# Nanobody designs against a tautomerase: a mixed greasy and charged site

This site asks a binder to do two kinds of chemistry at once. Its helices present isoleucines (Ile22, Ile23) close to charged residues: Glu11, Arg12, Lys19, Glu29, Arg94 and Glu98. Beside them lies a loop, Ile99 to Ile101, with exposed backbone groups that can hydrogen-bond. A good binder has to cover the greasy patches without stranding a charge, and to match the charges without setting like against like.

The target is a tautomerase enzyme from Gammaproteobacteria, possibly one domain of a longer protein. The binder is a nanobody, a single antibody domain that makes most of its contacts through three loops, CDR1 to CDR3. Residues in both chains are numbered sequentially along the sequences shown.

Target sequence: MPFTRIALSKERFETVHAKISIILQQCLEEHFDVPTEDCFQMFDIFEPQQIKFNSYYPNLTQGRSESGILFHIFAGKTRSHAQKRALYRALNQRLTHEITISAEDIMVIIQFNNVEDWSFSSGLSAKDL

Starting nanobody sequence: EVQLVESGGGLVQAGGSLRLSCAASGFTVSNEVMTWYRQAPGKEREWVAAIDSLGRTNYADSVKGRFTISRDNSKNTVYLQMNSLKPEDTAVYYCNVLIATGPVRGRDYWGQGTQVTVSS

Folding the sequences together gives this model.
């Protein structure tokens, strides 16, 4: 059920989008109570001028670069703080090890709503399925 | 068939250098992110370095400034140049690639490993 928008540069998309997709899905399945096959991902490609992130907030040392990635995760059921922490840690470790990105360039925002807020297709509410 | 074969390991004294090679077949190294890991006896496997299709690199803090990952696309081979070696670098070194098998599925491939031993 989670839906994720992944904001990244064109260069990142062209070089590593498949690996990002795999890593994200594995982390969601392992740490975020996501069933196998429950996958919705969308890549949003941005030019550097379209992204205006603070370089050092909240306490970064190296700072954010133009090659940063934002994961915006929507989920129809809440998760515990412990599950969110595990997801943040696993995603950061996997990406920094496997796609040549700084730990400080990975941002995750999770937005929870209710099952009734989702219509996957055909005008049907997800709550009525 | 995807295969990775590491070579170039051996015994070297502290402060010395070695160059490891990872010869790949069944895929093109320049299309993938290639990674080196290492594992010392009794320890967990540790990430060392990675290189992506554009040649961007990243390193574990413990090896930054001493190790350099590179590749030769004409030989479909990835290298790890290890300088200023320390006894703590003693480990079996593994080359790794994650190959997509579906839109959000992948399979990790590992070589057999090559032993690096750094004597004090």
């Amino acid at each position: 059920m989670p839906f994720t928008r992944i904001a990244l540069s064109k260069e990142r998309f062209e070089t590593v989008h498949a690996k990002i997709s795999i890593i994200l899905q594995q982390c969601l399945e392992e740490h975020f109570d996501v069933p196998t096959e429950d996958c919705f991902q969308m890549f949003d490609i941005f030019e550097p001028q379209q992204i205006k992130f603070n370089s050092y907030y909240p306490n970064l040392t190296q700072g954010r670069s133009e090659s940063g990635i934002l994961f915006h995760i929507f989920a129809g059921k809440t998760r515990s703080h412990a599950q969110k922490r595990a997801l943040y840690r696993a995603l950061n470790q996997r990406l920094t090890h496997e796609i040549t990105i700084s730990a400080e360039d990975i941002m995750v925002i999770i937005q929870f709503n209710n099952v009734e807020d989702w219509s996957f297709s055909s005008g049907l509410s997800a709550k009525d399925l | 068939e995807v295969q990775l074969v590491e070579s170039g390991g051996g015994l070297v004294q502290a402060g010395g250098s070695l160059r490891l090679s990872c010869a790949a077949s069944g895929f093109t190294v320049s299309n993938e992110v290639m990674t080196w890991y290492r594992q010392a006896p009794g320890k967990e496997r540790e990430w060392v370095a990675a290189i992506d299709s554009l040649g961007r690199t990243n390193y574990a803090d413990s090896v930054k400034g001493r190790f350099t990952i590179s590749r030769d696309n004409s030989k479909n081979t990835v290298y790890l140049q290890m300088n200023s070696l320390k006894p703590e670098d003693t480990a079996v070194y593994y080359c790794n690639v994650l190959i997509a098998t579906g839109p959000v599925r992948g399979r990790d491939y590992w070589g057999q490993g090559t032993q690096v031993t750094v004597s004090s």

The structures and the binding outcomes below are all computed; nothing here has been measured in the lab.

In the starting model, Val33 (CDR1) and Leu98 (CDR3) cover the target's Lys19, and Leu98 also reaches Ile22. In CDR2, Leu54 lies against Glu11 and Thr15, Arg56 pairs with Glu11, and Asn58 bonds to the backbone of Thr96. In CDR3, Val104 sits by Gln25 and Cys39, and Arg105 pairs with Glu29. Each design below changes one residue of the working design, which is at first the starting nanobody.

## Val104 to Leu

For Val104 to Leu in CDR3, the predicted direction of binding is downward, and the drop is large. The working design stays as it is. Valine rests against the target's Gln25 and Cys39; with leucine, the model no longer settles on a reliable placement of the binder. Both side chains are hydrophobic and leucine is only slightly larger, so the contacts leave the size of this drop unexplained.

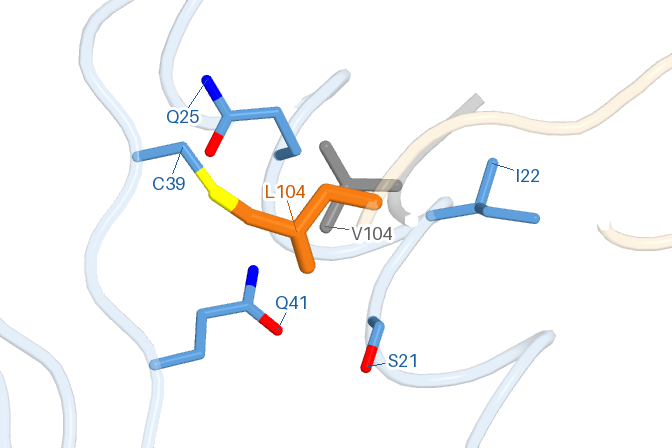
Close-up of Val104 to Leu, with the old side chain in gray, the new one in orange and target residues including Gln25, Cys39 and Gln41 in blue. Throughout, dashed lines are the polar contacts of just the one model drawn; the text goes by what most predictions agree on, which may be fewer bonds.

## Val33 to Lys

Val33 to Lys, in CDR1, brings a large predicted loss of affinity, and the substitution is dropped. Valine nestles against the target's Lys19 and Glu98. With lysine, the modelled complex loses its dependable arrangement. A likely reason is that the change swaps a greasy contact for a positive charge close to Lys19, which is also positive.

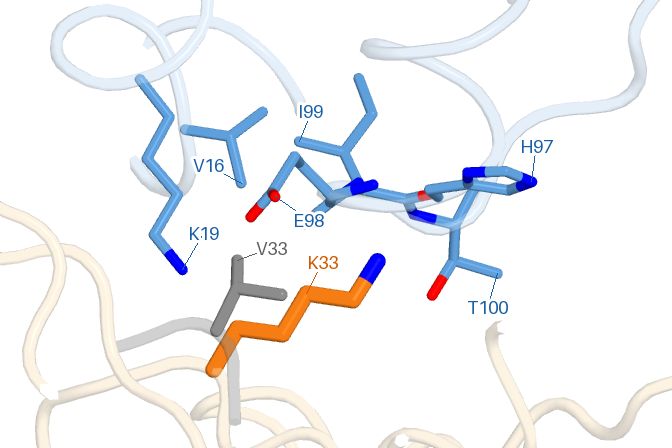
Close-up of Val33 to Lys, with target residues including Lys19, His97 and Glu98.

## Leu54 to Met

In silico, Leu54 to Met in CDR2 should not alter affinity for the target, so leucine is retained. Both side chains touch the same two target residues, Glu11 and Thr15. The two are similar in size and both are hydrophobic, which probably explains why the exchange is neutral.

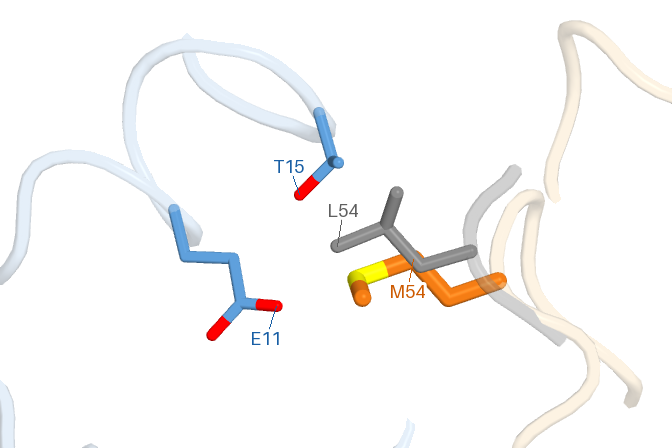
Close-up of Leu54 to Met, with the target's Glu11 and Thr15.

## Leu54 to Ile

With the working design as the baseline, Leu54 to Ile is predicted to raise affinity for the target. Isoleucine is carried forward. It keeps its contact with the target's Glu11 but gives up the one with Thr15, so a count of neighbors would not have suggested a gain. Isoleucine branches closer to the backbone than leucine does, and that shape may suit this spot better, though the contacts alone do not show it.

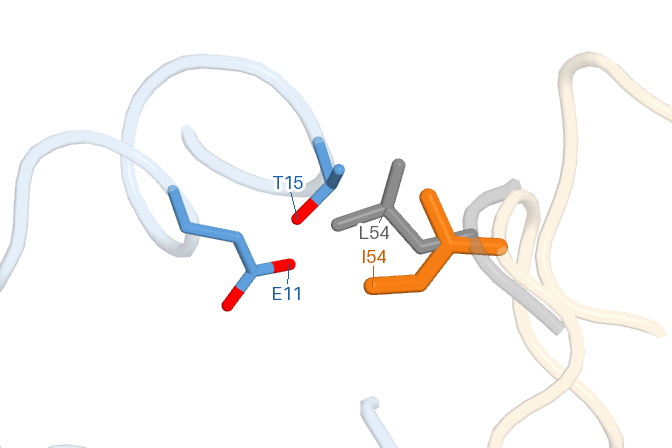
Close-up of Leu54 to Ile, with the target's Glu11 and Thr15.

## Val104 to Met

Val104 to Met returns to the CDR3 position by Gln25 and Cys39, and its predicted binding is unchanged relative to the working design. Valine stays. Methionine keeps both of valine's contacts and adds Gln41, while the neighboring Arg105 gains a hydrogen bond to the backbone of the target's Thr36. These additions bring no predicted benefit. Since methionine is also larger than valine, added size alone cannot account for the poor result with leucine.

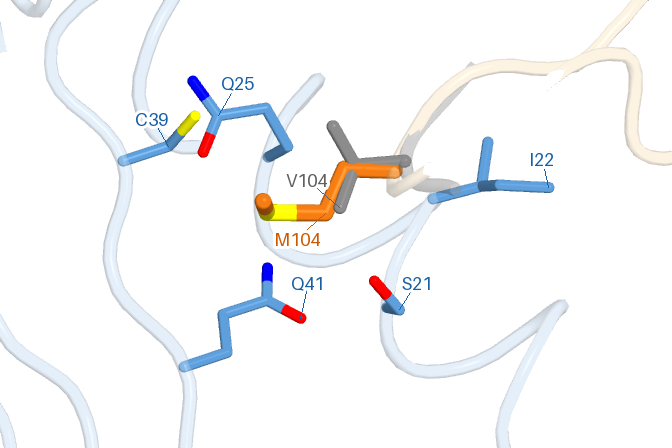
Close-up of Val104 to Met, with target residues including Gln25, Cys39 and Gln41.

## Thr35 to Ile

Thr35 to Ile is a CDR1 substitution; relative to the working design, predicted binding improves, and isoleucine is kept. Threonine makes only slight contact with the target's His97. Isoleucine lies against Glu98 instead. The larger hydrophobic side chain probably fills space that threonine leaves poorly used. In the same model, the binder's Asp108 no longer sits near Glu98, which removes a pairing of like charges and may contribute as well.

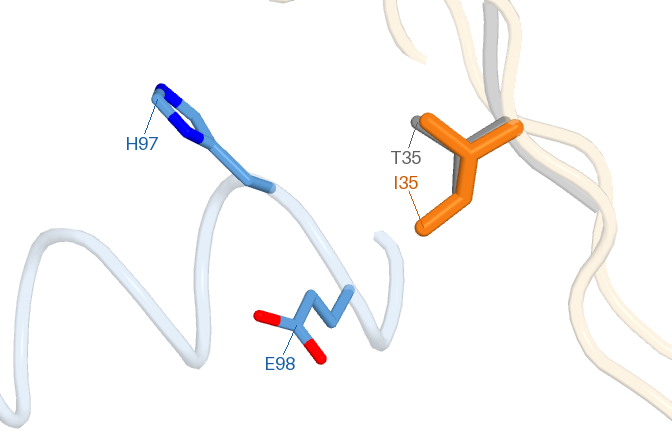
Close-up of Thr35 to Ile, with the target's His97 and Glu98.

## Val104 to Gly

For Val104 to Gly, the computed change in binding has no direction: it is level with the working design, and valine remains. Glycine has no side chain to set against Gln25 and Cys39, but its backbone forms a hydrogen bond to the target's Ser21. That new bond may make up for the lost packing.

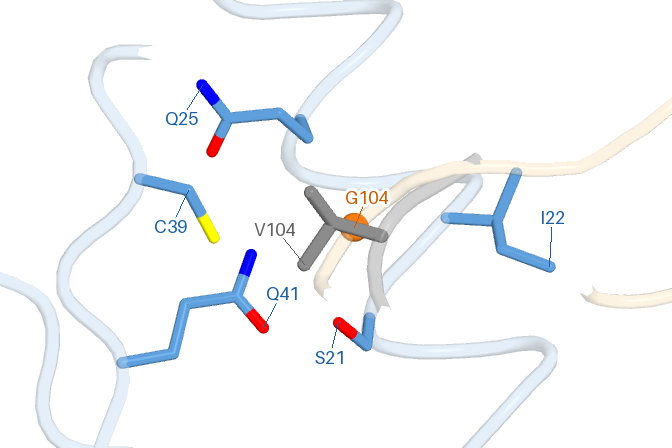
Close-up of Val104 to Gly, with target residues including Ser21, Gln25 and Cys39.

## Asp108 to His

Asp108 to His, near the end of CDR3, gives a predicted gain in affinity and joins the working design. In the model before the change, aspartate has no lasting contact with the target. Histidine forms hydrogen bonds with both Arg94 and Glu98. Replacing an acidic side chain near Glu98 with one that can bond to it is a plausible source of the gain.

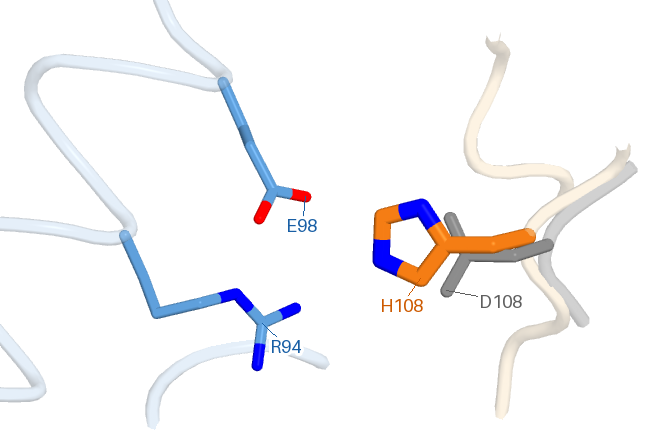
Close-up of Asp108 to His, with the target's Arg94 and Glu98.

## Asn58 to Leu

In silico, Asn58 to Leu in CDR2 should lower affinity for the target by a wide margin, so asparagine stays. Its side chain hydrogen-bonds to the backbone of the target's Thr96 and Ile101 and also touches Thr100. Leucine keeps only the Thr100 contact. The likeliest cause is the loss of those bonds, because leucine has no polar group to replace them. The disturbance also spreads: His108 loses its bond to Arg94, and the binder's Asp52 comes close to Glu11, which is also negative.

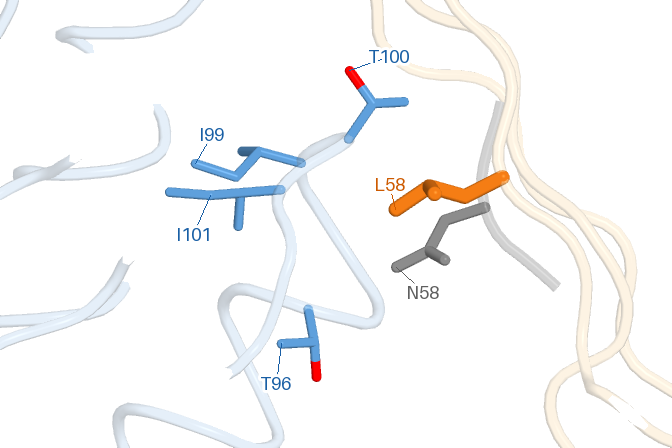
Close-up of Asn58 to Leu, with the target's Thr96, Ile99, Thr100 and Ile101.

## Ile54 to Phe

Against the working design, Ile54 to Phe is predicted to lower affinity for the target, and isoleucine is retained. Isoleucine sits against the target's Glu11; phenylalanine moves to Thr15 and leaves Glu11 behind. The bulky, flat ring probably fits this small contact area less well than a compact aliphatic side chain.

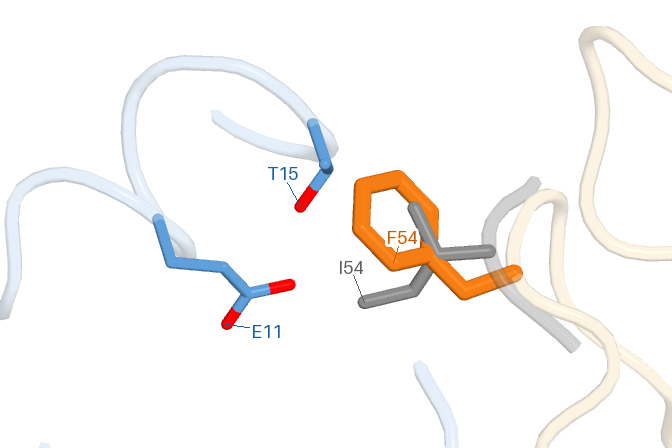
Close-up of Ile54 to Phe, with the target's Glu11 and Thr15.

## Asn58 to Arg

Asn58 to Arg tests a long, charged side chain at the same CDR2 position, and its predicted binding is unchanged relative to the working design. Asparagine remains. Arginine gives up the bond to the backbone of Thr96 but keeps the one to the backbone of Ile101, and it lies against Thr100 and Ile101. Unlike leucine, it still offers a polar group to the target's backbone, which may be why it is tolerated.

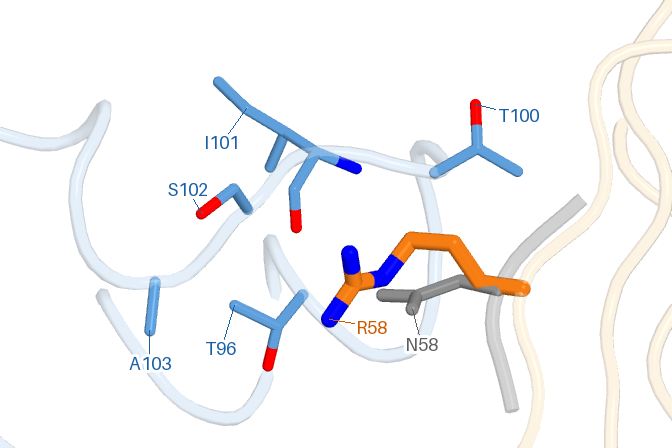
Close-up of Asn58 to Arg, with target residues including Thr96, Thr100 and Ile101.

## Arg56 to Gly

With Arg56 to Gly in CDR2, predicted binding persists unchanged relative to the working design, which keeps its arginine. That arginine forms a salt bridge with the target's Glu11 and a hydrogen bond to Thr15, yet it also lies close to Arg12, another positive charge. Glycine gives up all of this and only grazes Thr100. The repulsion from Arg12 may cancel much of what the salt bridge provides.

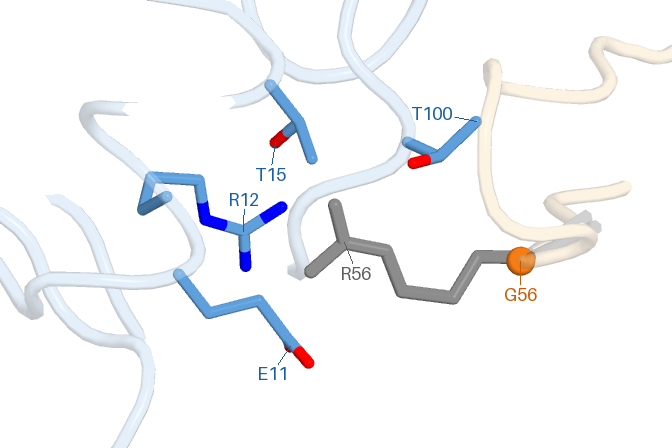
Close-up of Arg56 to Gly, with the target's Glu11, Arg12, Thr15 and Thr100.

## Leu98 to Asn

For Leu98 to Asn in CDR3, the predicted direction is downward, again by a large step, and leucine stays. Leucine covers the target's Ile22 and Ile23 while its backbone bonds to Lys19. Asparagine keeps the backbone bond and adds one to Glu98, but it no longer covers the isoleucines, and His108 loses its bond to Arg94. Exposing a greasy patch to a polar side chain is the probable cost.

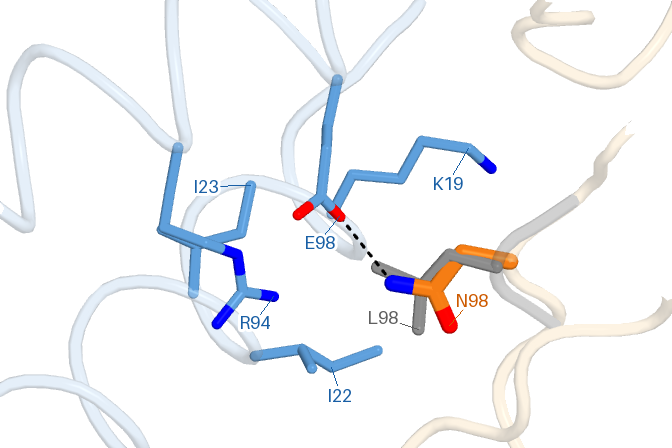
Close-up of Leu98 to Asn, with target residues including Lys19, Ile22, Ile23 and Glu98.

## Gly106 to Tyr

Gly106 to Tyr, also in CDR3, carries a large predicted loss of affinity and is not adopted. Glycine only brushes the target's Ile22 and Gln26. With tyrosine, the model finds no trustworthy placement for the binder. A large aromatic side chain probably cannot be accommodated where glycine had none.

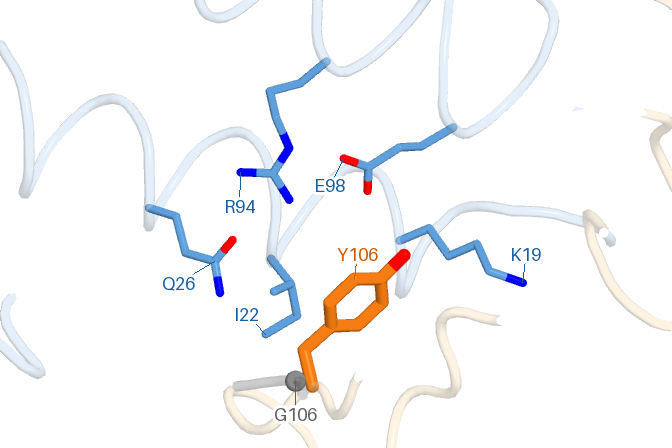
Close-up of Gly106 to Tyr, with target residues including Ile22 and Gln26.

## Ser53 to Gly

In silico, Ser53 to Gly in CDR2 should not alter affinity for the target, and serine is kept. Serine makes only a faint contact with the target's Thr15, and glycine makes no lasting one. With so little contact to begin with, there is little to lose.

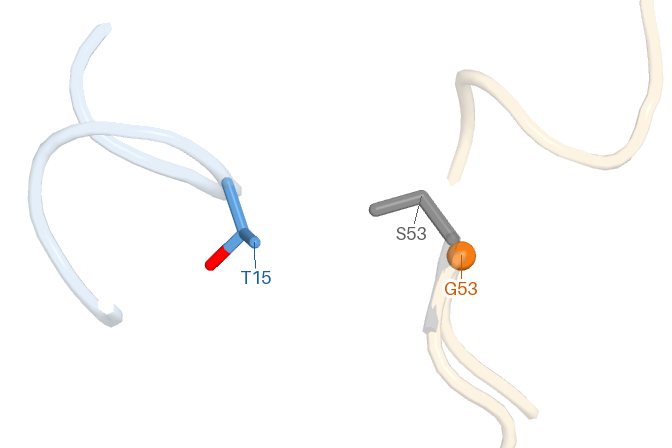
Close-up of Ser53 to Gly, with the target's Thr15.

## Arg105 to Trp

Against the working design, Arg105 to Trp in CDR3 is predicted to lower affinity for the target, so arginine stays. Arginine forms a salt bridge with the target's Glu29. Tryptophan touches Ile22 and Glu37 only lightly. The uncharged ring cannot replace the lost charge pairing, which probably explains the decline.

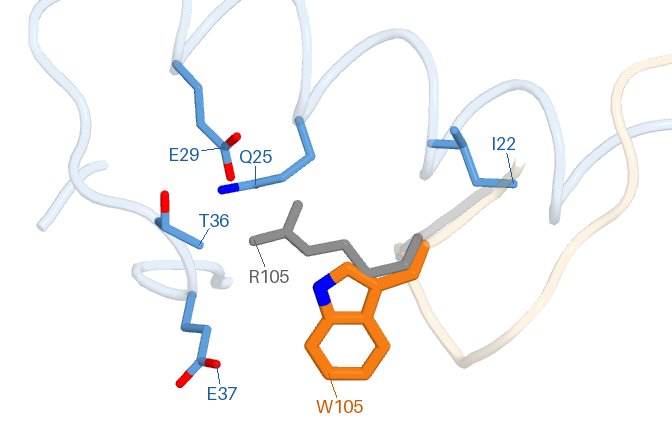
Close-up of Arg105 to Trp, with target residues including Ile22, Glu29 and Glu37.

## Thr57 to Gln

Thr57 to Gln, in CDR2, leaves predicted binding unchanged relative to the working design, which keeps threonine. Threonine has a marginal contact with the target's Thr100; glutamine, though longer and more polar, finds no steady partner. The position appears to contribute little in either form.

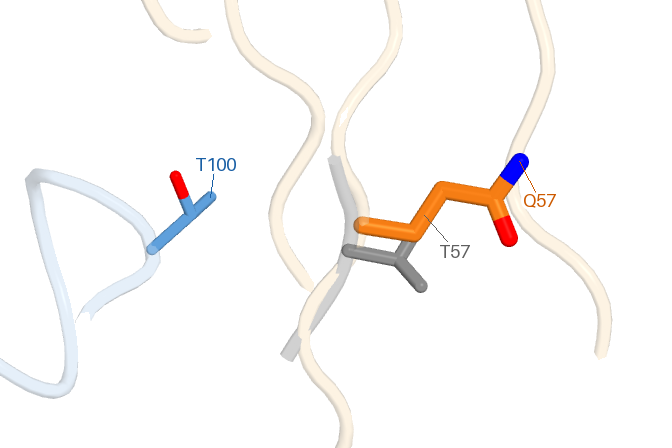
Close-up of Thr57 to Gln, with the target's Thr100.

## The best design

The best design carries three substitutions: Thr35 to Ile, Leu54 to Ile and Asp108 to His. Its predicted binding is far better than that of the starting nanobody, and its modelled interface is confident. It also shows a salt bridge between the binder's Glu32 and the target's Lys19.

Final nanobody sequence: EVQLVESGGGLVQAGGSLRLSCAASGFTVSNEVMIWYRQAPGKEREWVAAIDSIGRTNYADSVKGRFTISRDNSKNTVYLQMNSLKPEDTAVYYCNVLIATGPVRGRHYWGQGTQVTVSS

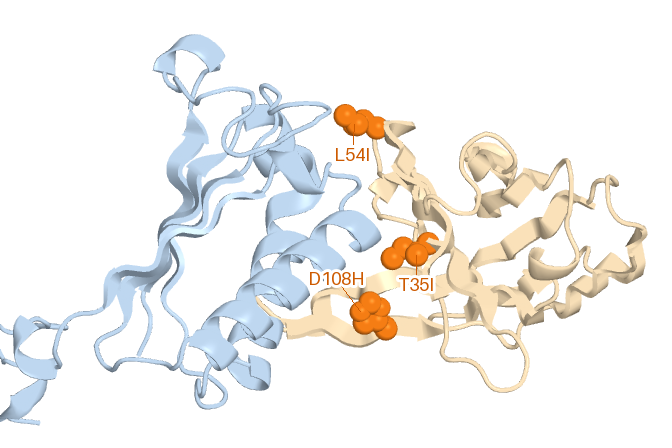
The whole final complex, with the target in pale blue, the binder in pale orange and the side chains that differ from the start as orange spheres.

## What this target wants from a binder

The predictions favor hydrophobic side chains at the center of the site. Leu98 covers Ile22 and Ile23, and asparagine is a poor substitute. Val33 sits between Lys19 and Glu98, where lysine is strongly disfavored. Isoleucine is preferred to threonine at position 35. At position 54 it is preferred to leucine, with methionine about equal to leucine, while phenylalanine falls below isoleucine.

Around that center, the predictions favor polar groups matched to particular partners. Position 58 needs a side chain that can bond to the target's backbone: asparagine and arginine both serve, and leucine does not. Histidine at 108 suits Arg94 and Glu98 better than aspartate does. Arginine at 105, paired with Glu29, is preferred to tryptophan. A salt bridge is not always worth much, though: the one from Arg56 to Glu11 can be lost at no predicted cost.

Position 104 resists a simple rule. Valine, methionine and glycine come out level, yet leucine is much worse for reasons the contacts do not reveal. Positions 53 and 57 tolerate the single change tried at each. The predictions advise against tyrosine at Gly106, a positive charge at position 33, and polar side chains over the isoleucine patch.